Engineer: The target is a DUF2147 domain-containing protein from Muriicola: MLMDLSAQSVLGLWKTIDDVTEKPKSILEIYEKDGELFAKVVEILVDGREDALCVKCKGPKKDQPIEGMIVFSGLQKIGENEYGDGTILDPESGKEYRCKIFINPENPNQLKVRGYVAFFFRTQIWRRVSS

The starting binder is a nanobody: QVQLVESGGGLVQAGGSLRLSCAASGSISRLTFMGWYRQAPGKQRELVAAIRSGGRTNYADSVKGRFTISRGNAKNTVYLQMNSLSVEDTAVYYCAAYVSRRFDYVFDIGIEVYWGQGTQVTVSS

Backbone model:
């Protein structure tokens, strides 16, 4: 079909990259359901971590497998290919951070994922997984 | 682990000056910024000033032009020069250090915050 509108969109499969080693760490799927964005951990690529559990999570996610886990909550569209006012769960610490995500306008195969604590923020670039 | 050691607080008359210092030690290679917060009695802790690893600074509106944050020759030390103090500046001042987490196995979003014990600044009228 159809125009490949997903190439300009936050939706689809994204590979996360280690900030230091620059090697892939995981694959996440971003999808929309009933106007809300979700991100699911589809695959953990780090050797020895494939079966990791969220031991520090709270509530129903406590001690659940990280692979398959939903990590976005409450993200709202705030612009063209930009979502904010929600949180991302860090499965290692069980902590949630205020989060903004947006397509890199200079490279639509890059998603900027920005987490906040107070005035500090940290941005990761996730790379679109091409089929 | 990161340890923060603050000094320089005390009692001062309105219009006077104080200089706070904070030294960070421990696992500080991924230190991204340091700053000063304050908490007056019955109030929430608020940001006063921050300095990023690249040198860019931020200030609360209430202290702009009066307070200056700077970094020492050893990059793990910050100072807060507080001039033209008023009674409204009376508070416990806390040093904070922000460290980016490494070794997350899904994505690197984690940020750890470390706090000093606080130093009292009291401004008399």
């Amino acid at each position: 079909m159809l125009m490949d509108l997903s190439a300009q969109s936050v939706l689809g499969l994204w590979k996360t990259i280690d900030d230091v080693t620059e090697k892939p760490k995981s694959i996440l799927e971003i999808y929309e359901k009933d106007g809300e964005l979700f991100a699911k951990v589809v695959e953990i690529l780090v050797d020895g971590r494939e079966d990791a559990l969220c031991v520090k999570c709270k509530g129903p996610k406590k001690d659940q497998p990280i692979e398959g886990m939903i990590v976005f909550s409450g993200l709202q569209k705030i612009g063209e290919n930009e979502y904010g006012d929600g949180t991302i769960l860090d499965p290692e610490s069980g902590k949630e951070y205020r989060c903004k995500i947006f397509i890199n306008p200079e490279n639509p195969n890059q998603l900027k994922v920005r987490g906040y604590v107070a005035f500090f923020f940290r941005t990761q670039i996730w790379r679109r997984v091409s089929s | 682990q990161v340890q923060l050691v603050e000094s320089g607080g005390g009692l001062v008359q309105a219009g006077g000056s104080l200089r706070l210092s904070c030294a960070a030690s421990g696992s500080i290679s991924r230190l991204t910024f340091m700053g000063w917060y304050r908490q007056a009695p019955g109030k929430q802790r608020e940001l006063v000033a921050a300095i990023r690893s690249g040198g860019r600074t931020n200030y609360a509106d209430s202290v702009k032009g009066r307070f200056t944050i700077s970094r020492g020759n050893a990059k793990n030390t910050v100072y807060l020069q507080m001039n033209s103090l008023s009674v409204e500046d009376t508070a416990v001042y806390y040093c904070a250090a922000y460290v980016s987490r490494r070794f997350d196995y899904v994505f690197d979003i984690g940020i750890e915050v470390y706090w000093g014990q606080g130093t009292q600044v009291t401004v008399s009228s």

Where do they meet?

Analyst: Numbering each chain sequentially, the binder's CDR3 sets F107 among target L28, V71, I88 and W126, and Y105 against target V46, R49 and I66. Binder F33, L47 and Y98 meet target F119 and F120. These structures and all binding effects, however plausible, are computed rather than measured.

Engineer: Do T to L at position 32 and S to A at position 100 enhance affinity?

Analyst: Yes, predicted affinity is enhanced, making this the parent, the best design so far. Binder position 32 has no stable contact either way, and A100 rests on target R122 as serine did, so the local contacts don't explain the gain.

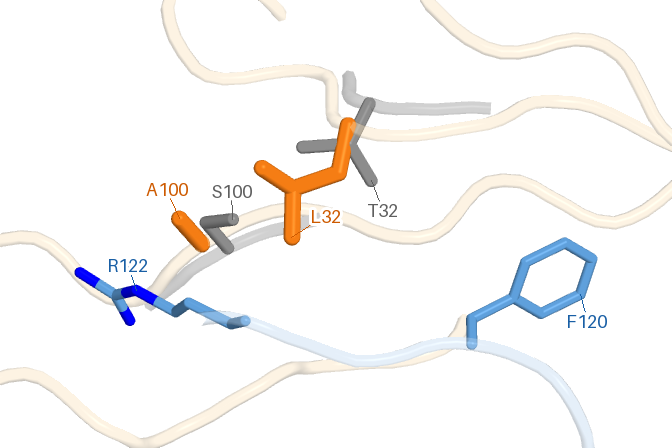
Binder T to L at 32 and S to A at 100 near target F120 and R122, with old side chains gray, new orange and target residues blue. In every panel, a dashed line is a polar contact in that particular model; the description keeps to bonds found in a majority of the models.

Engineer: Do Y to P at position 105 and V to S at position 106 reduce affinity?

Analyst: Yes, they reduce predicted affinity. Proline loses tyrosine's contacts with target I44, V46 and A52. Serine keeps valine's backbone hydrogen bonds but loses target V41. Either loss of nonpolar packing could matter.

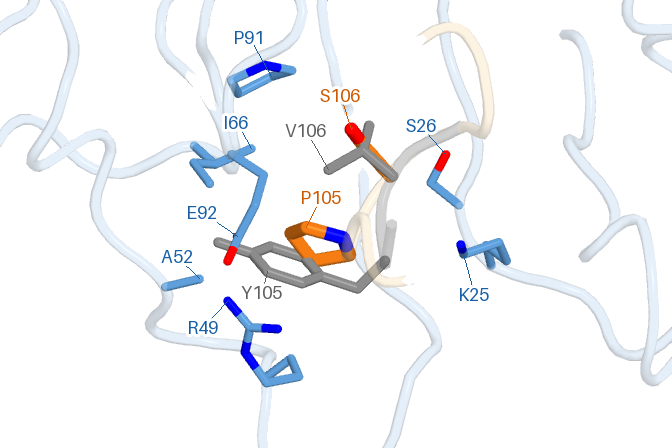
Binder Y to P at 105 and V to S at 106 near target S26, R49 and A52.

Engineer: I can only afford improvements. Does combining R to F at position 102, F to S at 107 and I to H at 109 qualify?

Analyst: It doesn't; predicted binding falls sharply, and no reliable pose emerges. The parent's R102 forms a salt bridge with target D18, while its F107 and I109 meet hydrophobic patches. The cause can't be isolated.

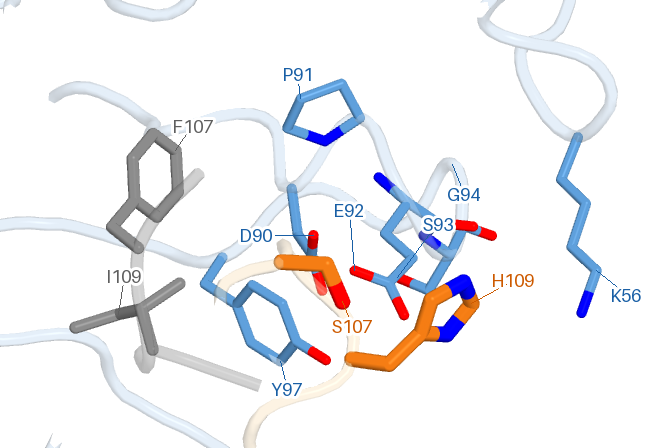
Binder F to S at 107 and I to H at 109, overlaid on the parent's pose near target P91 and Y97.

Engineer: Is binding better with R to D at position 56?

Analyst: Yes, it is predicted better, and this becomes the parent. In CDR2, aspartate touches target F120 where arginine had no lasting contact. Binder F33 and L47 also gain target A118, suggesting a closer fit against that loop.

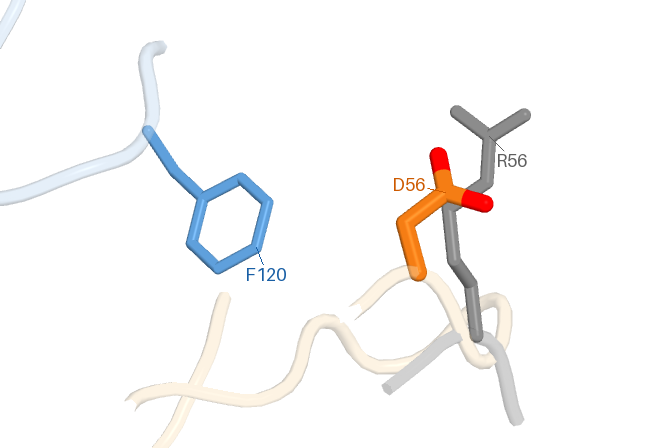
Binder R to D at 56 beside target F120.

Engineer: Does I to L at position 51 make a better binder than the parent?

Analyst: No, a poorer one in prediction. Isoleucine's faint contact with target F120 disappears, as do the A118 contacts just gained. Its shape may help position neighbouring residues.

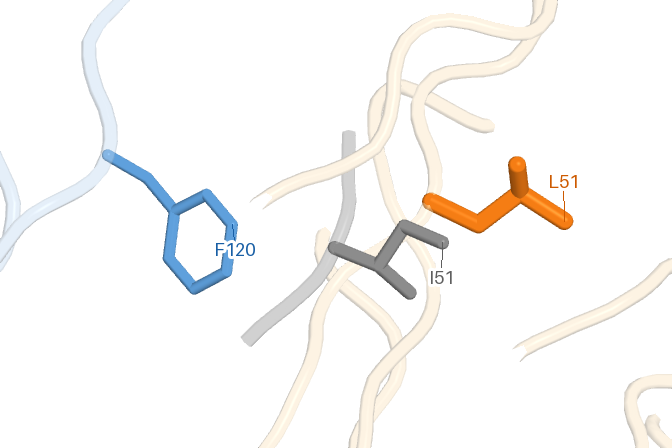
Binder I to L at 51 near target F120.

Engineer: Can F to G at position 103 out-bind the parent?

Analyst: No, it's a predicted tie. Phenylalanine only grazes target E92, and glycine's new backbone hydrogen bond to target K25 brings no net gain.

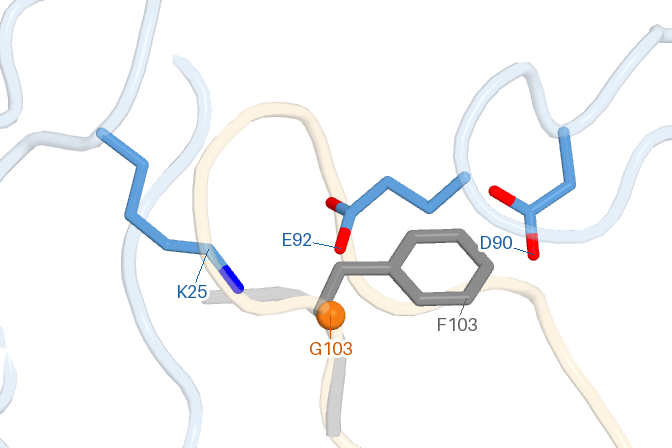
Binder F to G at 103 near target K25 and E92.

Engineer: Does F to W at position 107 enhance affinity?

Analyst: No, computed affinity is diminished. Tryptophan keeps phenylalanine's contacts and adds target V41. The larger ring may fit awkwardly, but the contacts don't show why it loses.

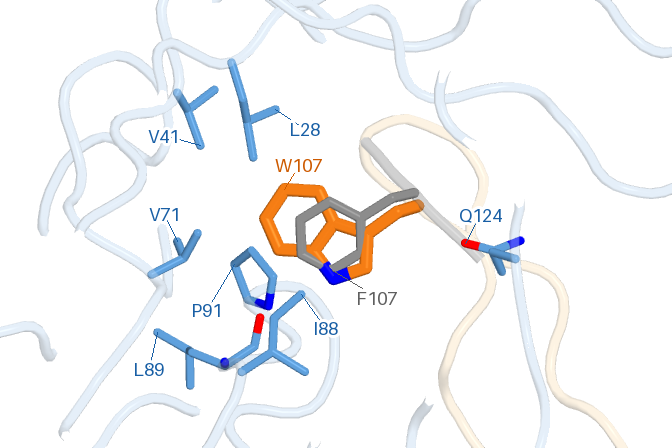
Binder F to W at 107 among target L28, V41 and V71.

Engineer: Do F to G at position 103 and F to Y at position 107 reduce affinity?

Analyst: No, predicted affinity holds. Glycine again bonds to target K25. Tyrosine preserves the ring's packing and hydrogen-bonds to the target's L89 backbone, perhaps offset by binder I109 losing target I88 and Y97.

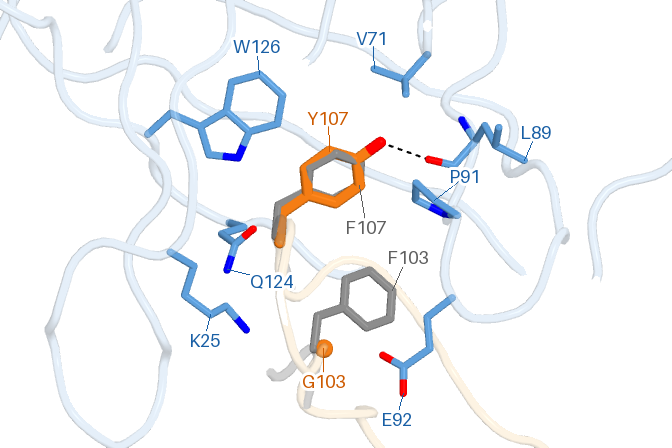
Binder F to G at 103 and F to Y at 107 near target K25 and L89.

Engineer: Does combining T to F at position 57, F to D at 103 and Y to W at 105 merit my budget?

Analyst: It doesn't; predicted binding is flat. Binder positions 57 and 103 stay peripheral. Tryptophan loses target I44, V46 and I66 but gains a backbone hydrogen bond to target E92, possibly compensating.

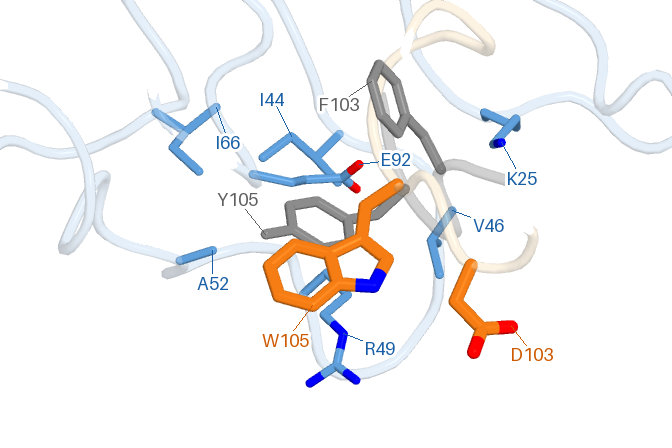
Binder F to D at 103 and Y to W at 105 near target R49 and E92.

Engineer: Is binding better with Y to I at position 98?

Analyst: No, it is predicted far worse. The side chain switches from target V117 to F120, and binder F33 and L47 lose target A118. The aromatic ring may help seat this loop.

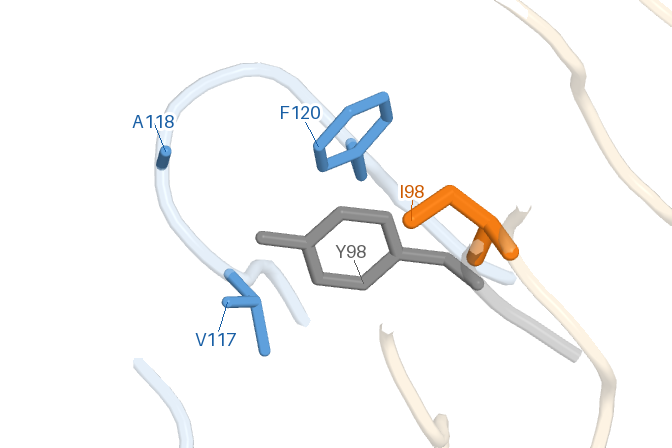
Binder Y to I at 98 near target V117, A118 and F120.

Engineer: Does F to E at position 107 make a better binder?

Analyst: No, they're on par in prediction. Glutamate only brushes the largely hydrophobic pocket that phenylalanine occupies, while binder R52 gains a hydrogen bond to the target's F121 backbone. The contacts don't really explain this tolerance.

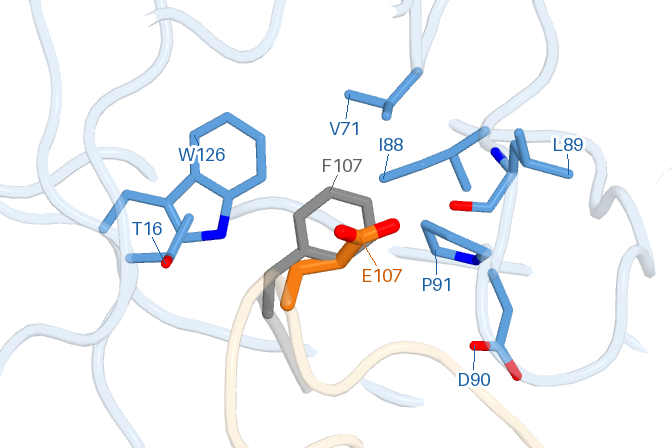
Binder F to E at 107 near target V71, I88 and W126.

Engineer: Can I to Y at position 51 with D to L at position 108 out-bind the parent?

Analyst: No, it is predicted to fall short. Tyrosine, like isoleucine, skims target F120. Leucine enters the pocket at target L28 and W126, giving up aspartate's salt bridge to target K25 and backbone bond to Q124. That rearrangement may be costly, though neither substitution is isolated.

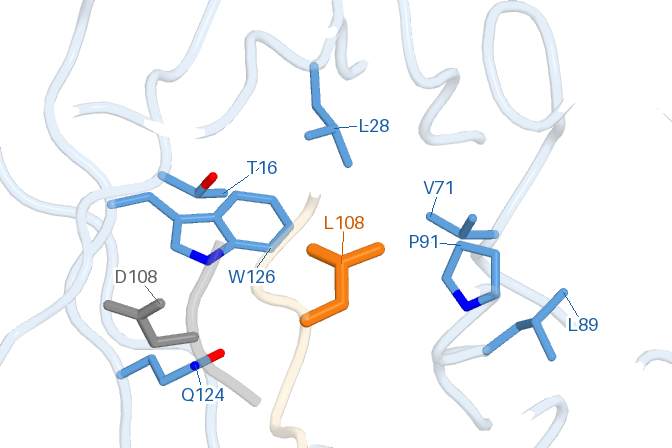
Binder D to L at 108 near target L28 and W126, with the parent overlaid on the new pose.

Engineer: Do F to L at position 103 and I to R at position 109 enhance affinity?

Analyst: No, predicted affinity is greatly diminished. Binder position 103 remains marginal. Isoleucine lies against target I88 and Y97, whereas arginine pairs with target D19 beside the like-charged R122. Lost packing and repulsion are plausible causes.

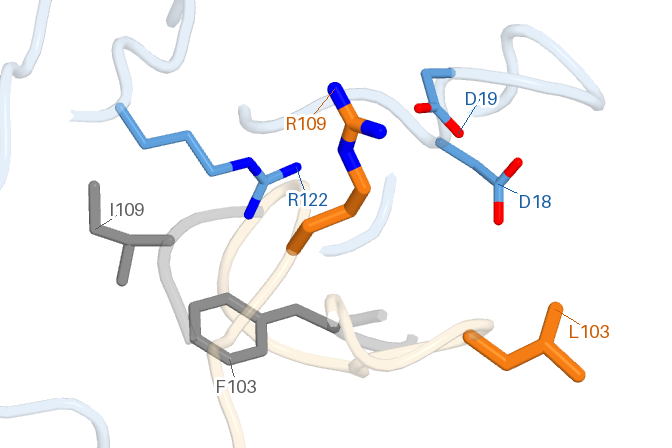
Binder F to L at 103 and I to R at 109 near target D19 and R122, with the parent overlaid on the new pose.

Engineer: Does F to G at position 33 reduce affinity?

Analyst: No, it greatly raises predicted affinity, giving a new parent. The CDR1 ring lay against target V117, A118 and F120; glycine scarcely reaches F120. However, binder R52 now contacts target F119 and hydrogen-bonds to its backbone, and binder Y98 gains target F120. Removing bulk apparently lets the loop settle.

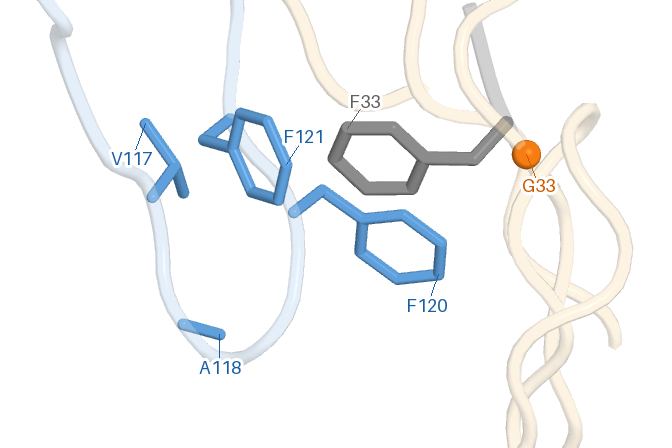
Binder F to G at 33 near target V117, A118 and F120.

Engineer: Does combining G to S at position 35, N to F at 58 and F to G at 103 qualify for my budget?

Analyst: It qualifies; predicted binding rises, and all three carry forward. Serine adds contact with target F120, phenylalanine replaces asparagine against target F119, and glycine keeps the backbone bond to target K25. Glycine alone tied in an earlier round, hinting that the other substitutions matter more.

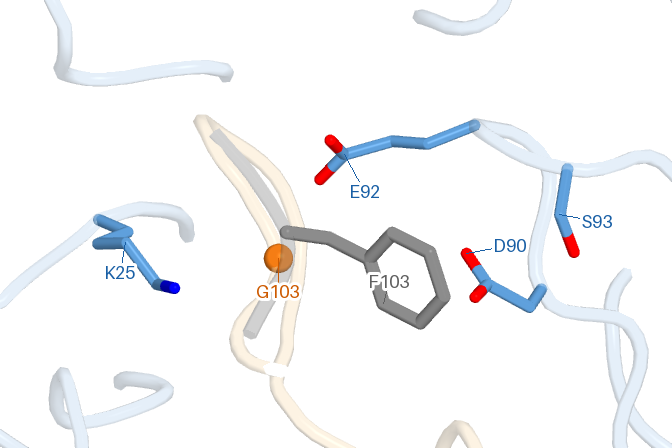
Binder F to G at 103 near target K25, D90 and E92.

Engineer: Is binding better with L to H at position 32, A to H at 100 and Y to K at 105?

Analyst: No, it is predicted worse. Packing against target R122 passes from binder position 32 to 100. Lysine loses tyrosine's contacts with target I44, V46, A52 and I66 and may be repelled by target R49. Each substitution's share is unknown.

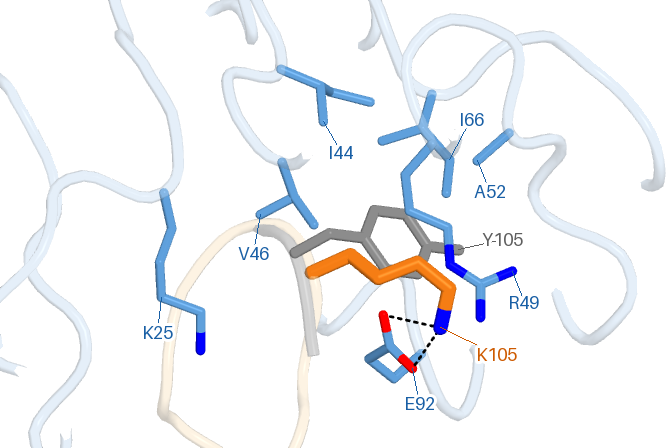
Binder Y to K at 105 near target I44, R49 and I66.

Engineer: Which design ranks highest?

Analyst: The one carrying L32, G33, S35, D56, F58, A100 and G103, predicted to bind far better than the start: QVQLVESGGGLVQAGGSLRLSCAASGSISRLLGMSWYRQAPGKQRELVAAIRSGGDTFYADSVKGRFTISRGNAKNTVYLQMNSLSVEDTAVYYCAAYVARRGDYVFDIGIEVYWGQGTQVTVSS

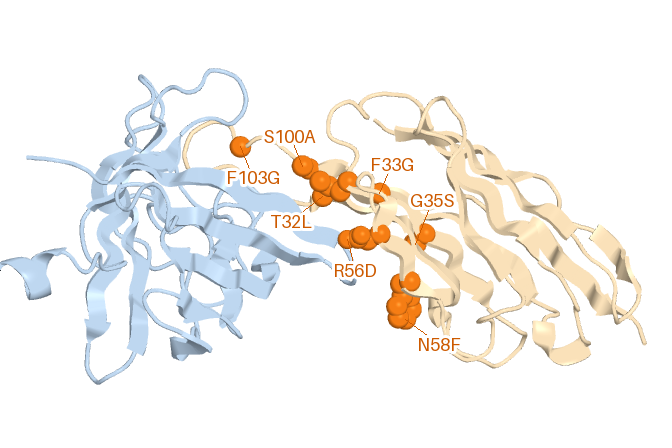
The final complex, with the target pale blue, the binder pale orange and changed side chains as orange spheres.

Engineer: What does this target want from a binder?

Analyst: Around target F119 and F120, the predictions favor room at binder position 33, tyrosine at 98, isoleucine at 51 and aspartate over arginine at 56, with S35 and F58 adding packing.

In CDR3 they appear to favor an aromatic at 105, aspartate at 108 facing target K25, and a hydrophobic side chain at 109, though that evidence comes from combined substitutions. Binder F107 fills the pocket, yet glutamate ties, as does tyrosine alongside G103. They disfavor tryptophan at 107, isoleucine at 98, leucine at 51 and probably positive charge at 105 or 109.